Student: The target is a DUF3303 domain-containing protein from Alcaligenaceae: MKTYVALMFAKPEDIGTYGKEVAAAIKSVAGSRMIYVEGGAHMVAIGFATNVEEALIRSTFAKLGRSEQRTWVLPLDSAVHIDQALMDWARKQVPVSPFST

The starting minibinder is: SEEERERIFREIIEIVREYGEEVGNGEFFDEIVEDVEAAKERNRRRGITREVELDIKARSEEDVEEAVDLFLILIQRLPGVFFRFDIEYVPENN

In silico complex, binder last:
């Protein structure tokens, strides 16, 4: 099981409609379990966990987006520091490795 | 400020109740109102005004979808507020 974050960008007036499209894409690869959302009117981060292969995730999200609406999907297994609440959520989705410290 | 915090949380509760009535899921959204009231008190004690954190337990796929829809409504209606929803899906019969 790996964790991912989808970073969604849209104008405030479009965020509702575009956000539903993004959520549907996440549901298609991760179901409805363990969803994490945070953000405001300019950027939304949606965390999800799945066993689905990255290639299928990439192709699913490649169908989204227009000139002013973008979604970026990143794996959360990197050493890059991200919001602590998001990282705490992600850690709960994946068993602790004895070599991860 | 305290006045701004009161205004923000009053509007959040109004939106939550309005949407809960619209979708016909009063029990779930009443639980969310309780979570919002608790978040208001936490924010008051910590001096936080424009960040709202909710832990939401969803018992159906409909609950999850409606909670995400609520989040999207809130960020549109309150553009100066940062929201954080941790939605835990724990189906009752699975």
């Amino acid at each position: 099981m790996k964790t991912y974050v989808a970073l969604m960008f849209a104008k405030p007036e479009d965020i509702g409609t575009y956000g539903k499209e993004v959520a549907a894409a996440i549901k298609s690869v991760a179901g409805s379990r363990m969803i994490y959302v945070e953000g405001g009117a300019h950027m939304v981060a949606i965390g999800f966990a799945t066993n689905v292969e990255e290639a299928l995730i990439r192709s699913t999200f490649a169908k989204l987006g227009r000139s002013e609406q973008r979604t970026w999907v990143l794996p959360l297994d990197s050493a890059v520091h991200i919001d602590q609440a998001l990282m705490d959520w992600a850690r709960k989705q994946v068993p602790v490795s004895p070599f991860s410290t | 400020s305290e006045e701004e915090r009161e205004r923000i949380f009053r509007e959040i509760i109004e939106i939550v109740r309005e949407y809960g009535e619209e979708v016909g899921n009063g029990e779930f959204f009443d639980e969310i109102v309780e979570d919002v009231e608790a978040a208001k008190e936490r924010n008051r004690r910590r001096g936080i005004t424009r960040e709202v954190e909710l832990d939401i337990k969803a018992r159906s796929e409909e609950d999850v979808e409606e909670a995400v829809d609520l989040f999207l409504i809130l960020i549109q209606r309150l553009p100066g507020v940062f929201f954080r929803f941790d939605i835990e899906y724990v189906p009752e019969n699975n």

Tutor: Every structure and outcome here comes from computational prediction, not measurement.

Student: Which way does binding move with Q76->W/F83->H/D86->F in the binder?

Tutor: Downward: predicted binding deteriorates, so the start remains the working design. There, binder Q76 hydrogen-bonds to the backbone of target P12, F83 pairs backbones with target G39, and D86 forms a salt bridge with target K92. Losing the polar side chains may matter, but the variant has no reliable pose to show which substitution is responsible.

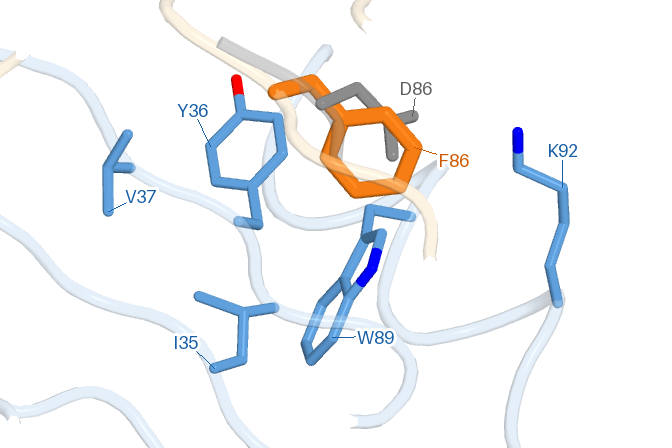
D86->F laid onto the earlier pose near target Y36 and K92, with the old side chain gray, the new one orange and target residues blue. These views use one predicted model apiece and draw its polar contacts as dashes; the discussion ignores those that don't recur across predictions.

Student: Is V64->Y/E65->D an improvement?

Tutor: Yes, a predicted improvement, and it becomes the working design. Both positions lie on the binder's third helix. Y64 rests against target S32 and I35 as valine did, and D65 keeps the salt bridge to target K27. Binder Y89 gains a backbone hydrogen bond with target R33. The larger ring may fill the site better, though neither substitution can be credited separately.

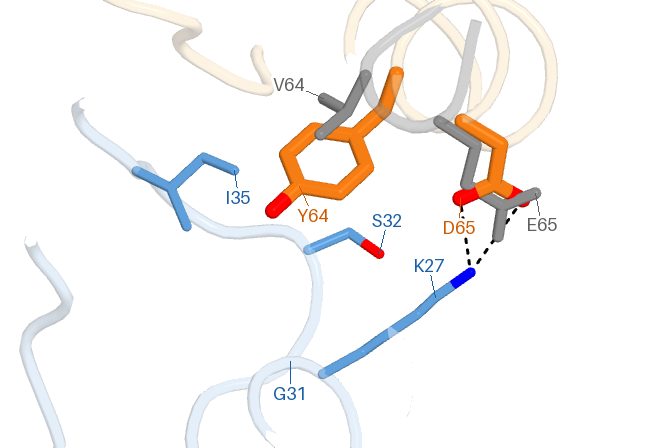
V64->Y/E65->D beside target K27, S32 and I35.

Student: Tell me whether V81->Y affects binding.

Tutor: It doesn't appear to in the prediction, so it isn't kept. Either side chain on this binder loop only grazes target G39 and G40. Binder Y89 loses its new backbone bond, with no evident cost.

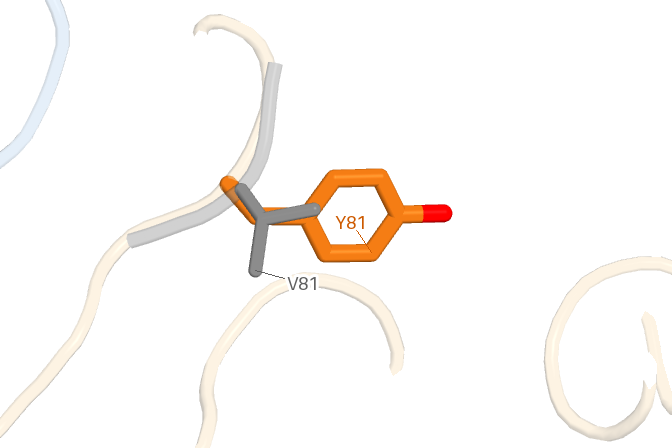
V81->Y, with no target residue close enough to be drawn.

Student: Before I order I75->S/R84->W/F85->H, does it hurt binding?

Tutor: Yes, predicted binding suffers badly, and no dependable pose emerges. Binder I75 lay against target I15 and G40. On the binder's second strand, R84 formed salt bridges with target E38 and D83, while F85 paired with target V37. Removing helix packing and a positive charge together may be too much.

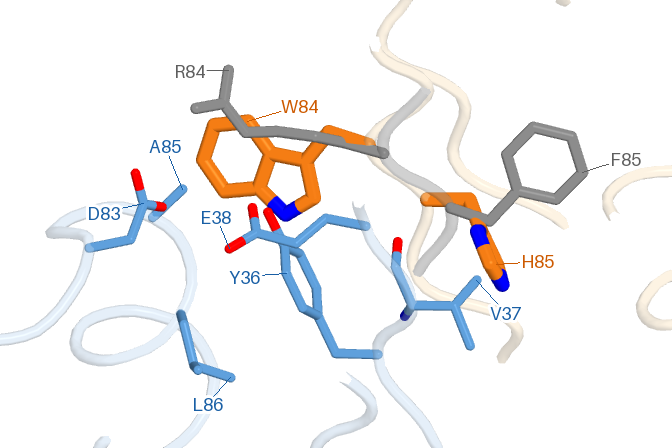
R84->W and F85->H laid onto the earlier pose near target Y36, V37, E38 and D83.

Student: In which direction does Y64->N/F71->H take binding?

Tutor: Sharply downward, the prediction says, with the placement left uncertain. Binder Y64 covered target S32 and I35, and F71 sat against target V37, E38 and V44. Smaller, more polar side chains probably serve these largely hydrophobic patches poorly.

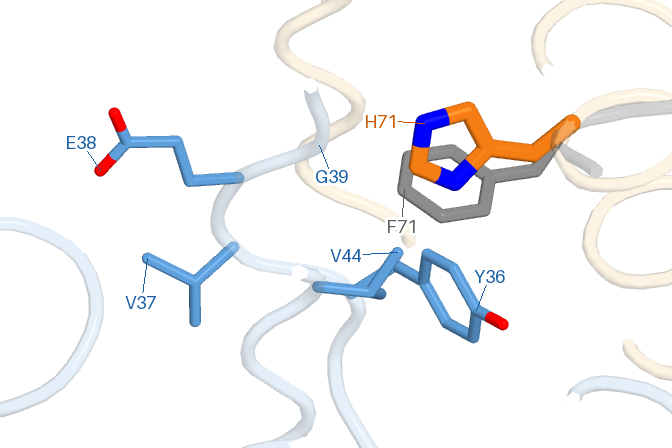
F71->H near target V37, E38 and V44.

Student: Does D65->T/I87->P beat the working design?

Tutor: No, it's a large predicted step backward, without a trustworthy pose. Threonine cannot retain binder D65's salt bridge to target K27. Binder I87 paired backbones with target I35, and proline, which lacks an amide hydrogen, tends to disrupt such strand pairing. Either loss could contribute.

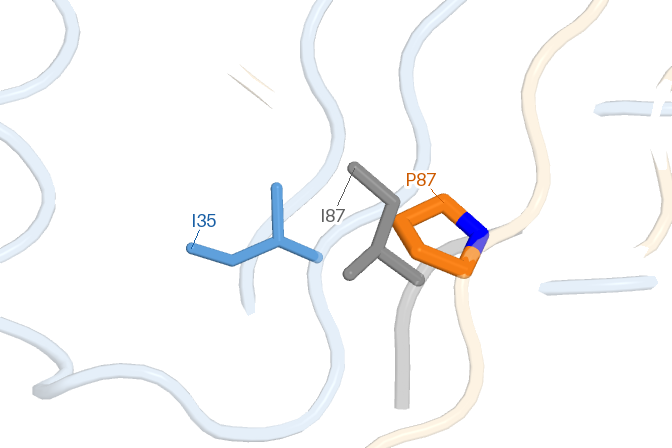
I87->P beside target I35.

Student: Does V68->A/D69->T/L72->K affect binding?

Tutor: It seems to: modelled binding weakens greatly, and the binder finds no convincing position. Its V68 and D69 only brushed the target, but L72 nestled against target G19 and K20. Lysine there would put a positive charge beside K20 just as the nearby binder D69 loses its negative one, a plausible but unisolated cause.

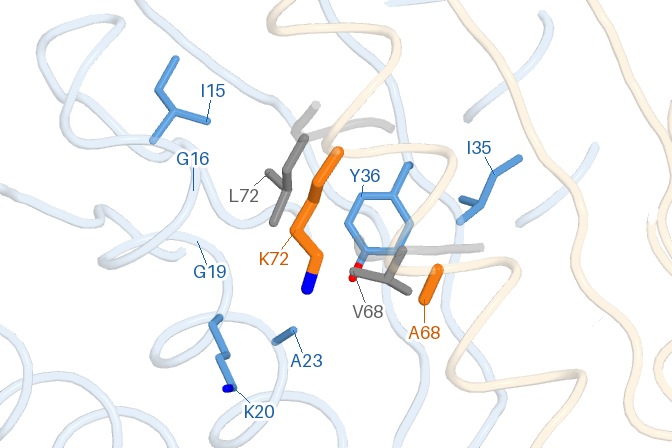
L72->K and V68->A near target G19, K20 and A23.

Student: Would F85->H on its own hurt binding?

Tutor: No, it's predicted to be essentially neutral, and we keep F85. The histidine loses the backbone pairing and packing with target V37, and binder R84 stops leaning on target Y36. This pose apparently tolerates those losses, which suggests that round four's drop needed the other substitutions.

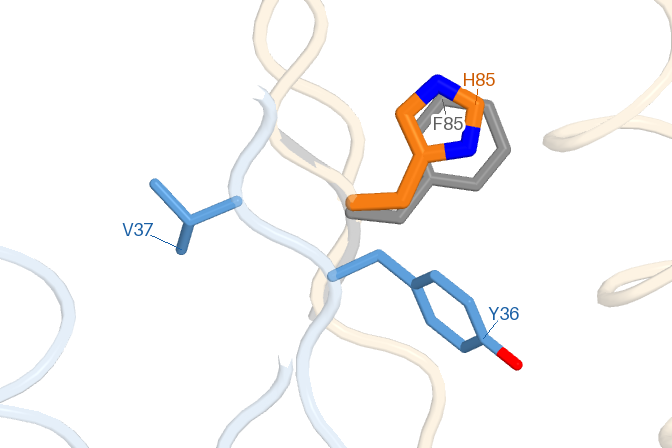
F85->H beside target Y36 and V37.

Student: Which way does binding go with L72->Y?

Tutor: Strongly upward in the prediction, making this the working design. Leucine touched target G19 and K20, whereas tyrosine reaches target M8 and I15 and hydrogen-bonds to the backbone of G19. Glycine leaves room for a ring, and the hydroxyl offers a polar anchor, which probably explains the fit.

The pose also shifts. Binder Y64 leaves target S32 and I35 for A23 and K27, hydrogen-bonding to the A23 backbone. The strand pairing slides by a residue, so binder F85 now faces target Y36 instead of V37.

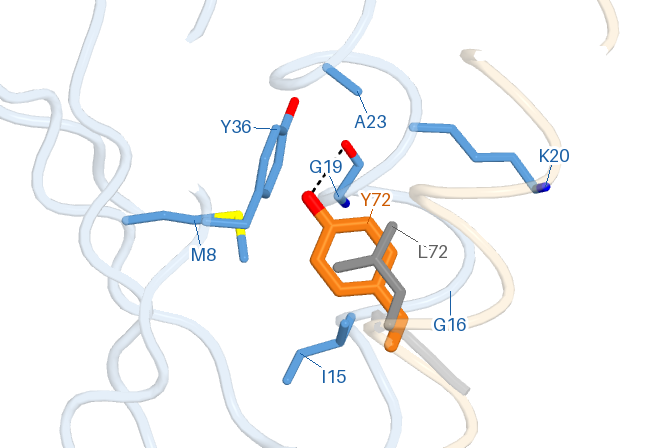
L72->Y among target M8, I15, G19 and K20.

Student: Is E61->S/E66->Q an improvement?

Tutor: No, it's predicted to be on par and isn't carried forward. Binder position 61 trades a salt bridge with target K27 for a hydrogen bond, perhaps an adequate replacement, and binder Y64 gains packing on target Y36. Position 66 has no lasting target contact either way.

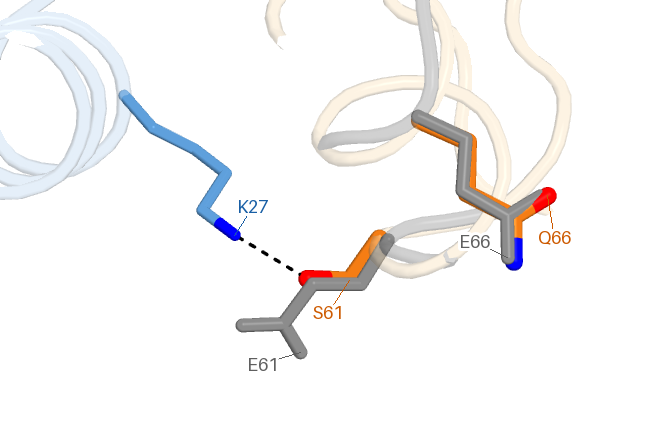
E61->S/E66->Q with target K27.

Student: Tell me whether Y72->N/F83->M/D86->H changes binding.

Tutor: It seems to: predicted binding falls steeply, with no reliable pose. Asparagine is probably too short to reach target M8 and I15 as binder Y72 does. Binder D86 had a salt bridge to target R33 and a hydrogen bond to target W89, and histidine removes its negative charge. Binder F83 bonded to target E38 through its backbone, which methionine could in principle preserve.

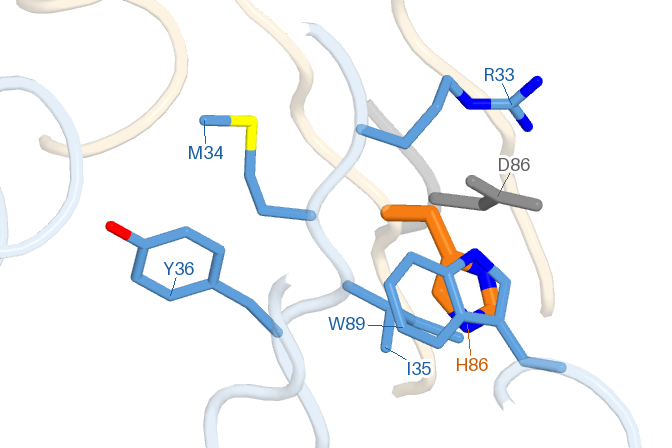
D86->H laid onto the earlier pose near target R33, I35 and W89.

Student: Before Y64->F/F71->L/F85->Y goes on the order sheet, does it hurt binding?

Tutor: Yes, predicted binding suffers greatly. Binder Y64 hydrogen-bonded to target A23 and Y36, but phenylalanine has no hydroxyl and retains only packing on target M34. Binder L71 touches target Y36 while giving up V37, E38 and V44. Binder positions 83 and 85 also lose their backbone pairing. Helix and strand both loosen, so no single substitution can take the blame.

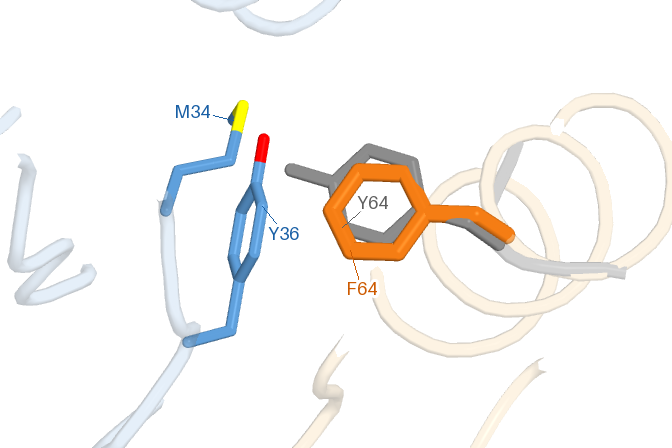
Y64->F near target M34 and Y36, with the old binder laid onto the new pose.

Student: What direction does binding take with Y72->I/R84->E/F85->V?

Tutor: Far downward, as modelled, and the pose is unresolved. Isoleucine lacks the reach of binder Y72 and cannot make its hydrogen bond to target G19. Binder R84, which lay on target V37 and A85, reverses charge, and F85, paired with target Y36, shrinks. Their separate effects are unknown.

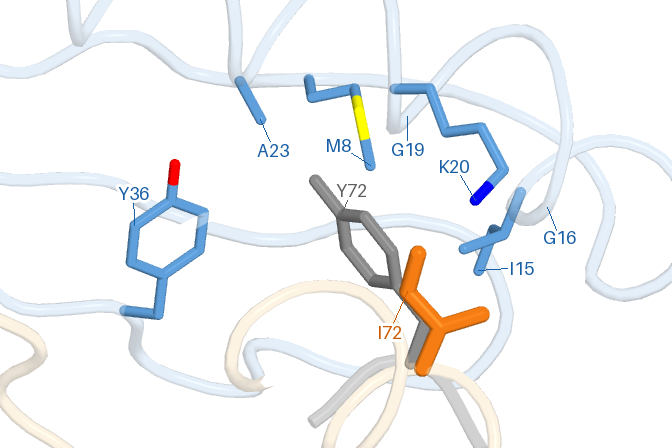
Y72->I laid onto the earlier pose near target M8, I15 and G19.

Student: Is F82->L/R84->E better than the working design?

Tutor: No, it's a predicted step backward. Binder F82 rested on target E38, which leucine hardly reaches. Binder E84 keeps target V37 but loses A85 and brings a negative charge close to target D83. Repulsion and thinner packing may outweigh a new salt bridge between binder E88 and target R33.

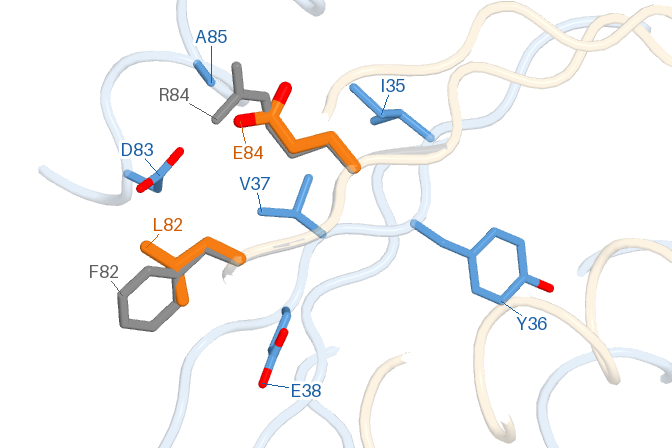
F82->L/R84->E near target V37, E38, D83 and A85.

Student: Does T49->V affect binding?

Tutor: It seems to: predicted binding weakens greatly. Neither residue at this binder loop position makes steady contact with the target, so the contacts don't explain the result.

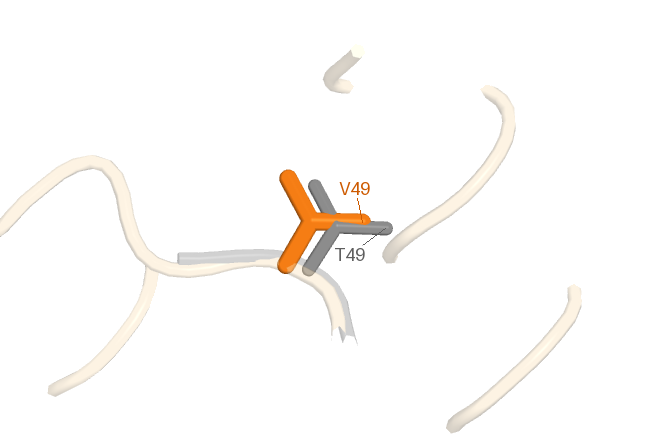
T49->V, with no target residue near enough to be drawn.

Student: Would ordering Y64->T/Y72->L cost me binding?

Tutor: Yes, binding is expected to suffer. The pose shifts toward the earlier arrangement, with binder L72 back on target G19 and K20, and T64 against target S32 and I35. Binder V68 loses target A23 and Y36, and E61 loses its salt bridge to target K27. This fits the idea that the tyrosines help hold the newer pose.

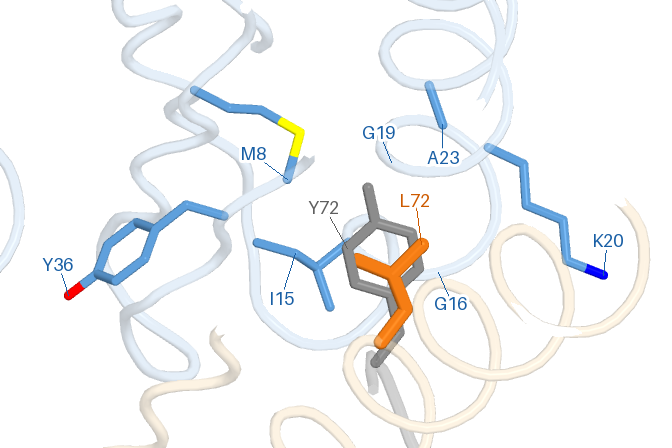
Y72->L near target M8, I15, G19 and K20.

Student: Which way does F85->L move binding?

Tutor: Steeply downward in the prediction. The pose shifts, with binder L85 pairing with target V37 instead of Y36, and binder Y64 losing target A23 and K27. Binder I75 and Q76 regain target I15, apparently without compensating. Here, a side-chain change seems to disturb how the strands line up.

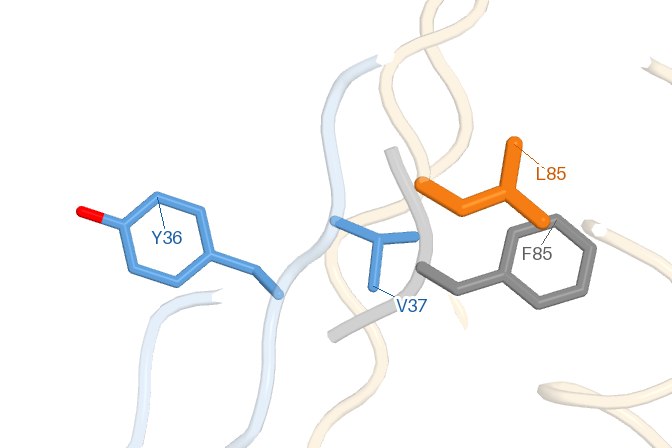
F85->L beside target Y36 and V37.

Student: Is E61->S/V81->Y/F85->L an improvement?

Tutor: Yes, a predicted improvement, and all three enter the working design. This time binder L85 keeps the backbone pairing with target Y36. Binder S61 hydrogen-bonds to target K27 in place of the salt bridge, Y81 only skims target E38, and Y64 gains packing on target Y36.

F85->L alone was strongly unfavorable, and the other two appeared in neutral rounds, V81->Y in the earlier pose. The benefit seems to depend on context, and the contacts don't reveal why the strands stay aligned.

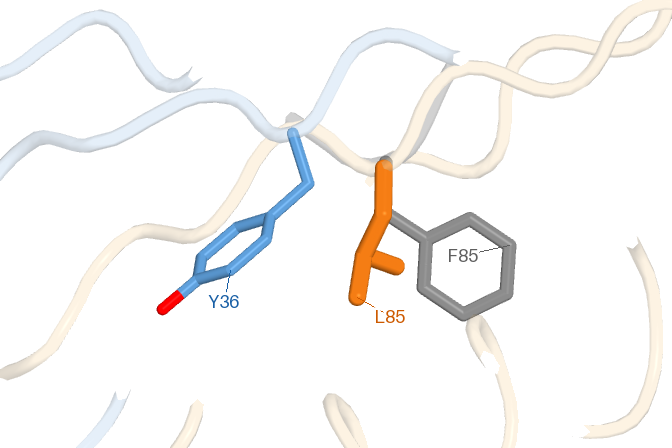
F85->L beside target Y36.

Student: Tell me whether Y89->R affects binding.

Tutor: It seems to: predicted binding weakens greatly, so Y89 stays. This tyrosine at the end of the binder's strand lies against target K27 and M34 and pairs backbones with target S32. Arginine holds no steady contact. It loses the ring's packing, and its charge may be unwelcome near target K27 and R33.

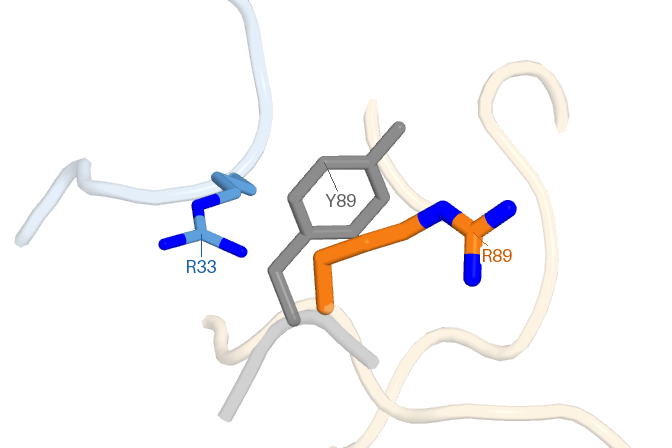
Y89->R near target R33, with the old binder laid onto the new pose.

Student: Which design comes out best overall?

Tutor: The one from round eighteen, carrying E61->S/V64->Y/E65->D/L72->Y/V81->Y/F85->L. It has a confidently modelled interface and is predicted to bind far better than the start: SEEERERIFREIIEIVREYGEEVGNGEFFDEIVEDVEAAKERNRRRGITREVELDIKARSSEDYDEAVDLFYILIQRLPGYFFRLDIEYVPENN

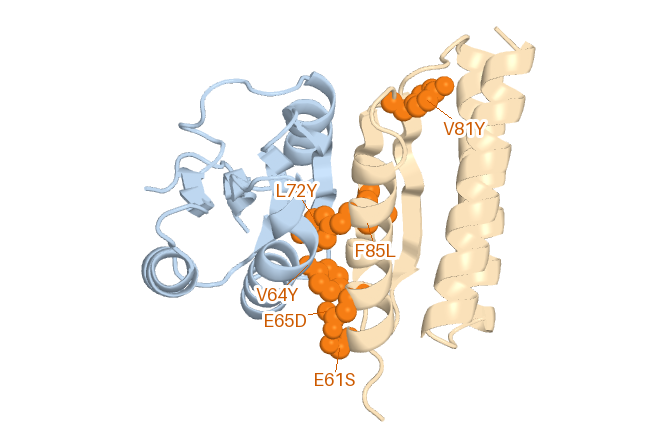
The final complex, with the target pale blue, the binder pale orange and side chains that differ from the start as orange spheres.

Student: So what does this target want from a binder?

Tutor: The predictions favor a strand paired along target S32 to E38, beside a helix carrying aromatic side chains. The clearest gain is tyrosine at binder position 72, reaching target M8 and I15 and bonding to the G19 backbone. Binder Y64 similarly combines packing with hydrogen bonds at target A23 and Y36, while F71 covers target Y36 to E38 and V44.

On the strand, they favor backbone pairing from binder positions 83, 85, 87 and 89, with hydrophobic I87 and aromatic Y89 against target M34. Leucine at 85 is favored only in company with S61 and Y81. Around the edges, binder D65, D69 and D86 complement target K27, K20 and R33, and binder R84 avoids putting an acid near target D83.

They disfavor arginine at binder position 89 and, for reasons the contacts don't show, valine at 49. On the weaker evidence of combined substitutions, they also argue against shrinking the helix aromatics, placing proline in the strand or setting like charges together. Any substitution that lets the strand pairing slip back deserves caution.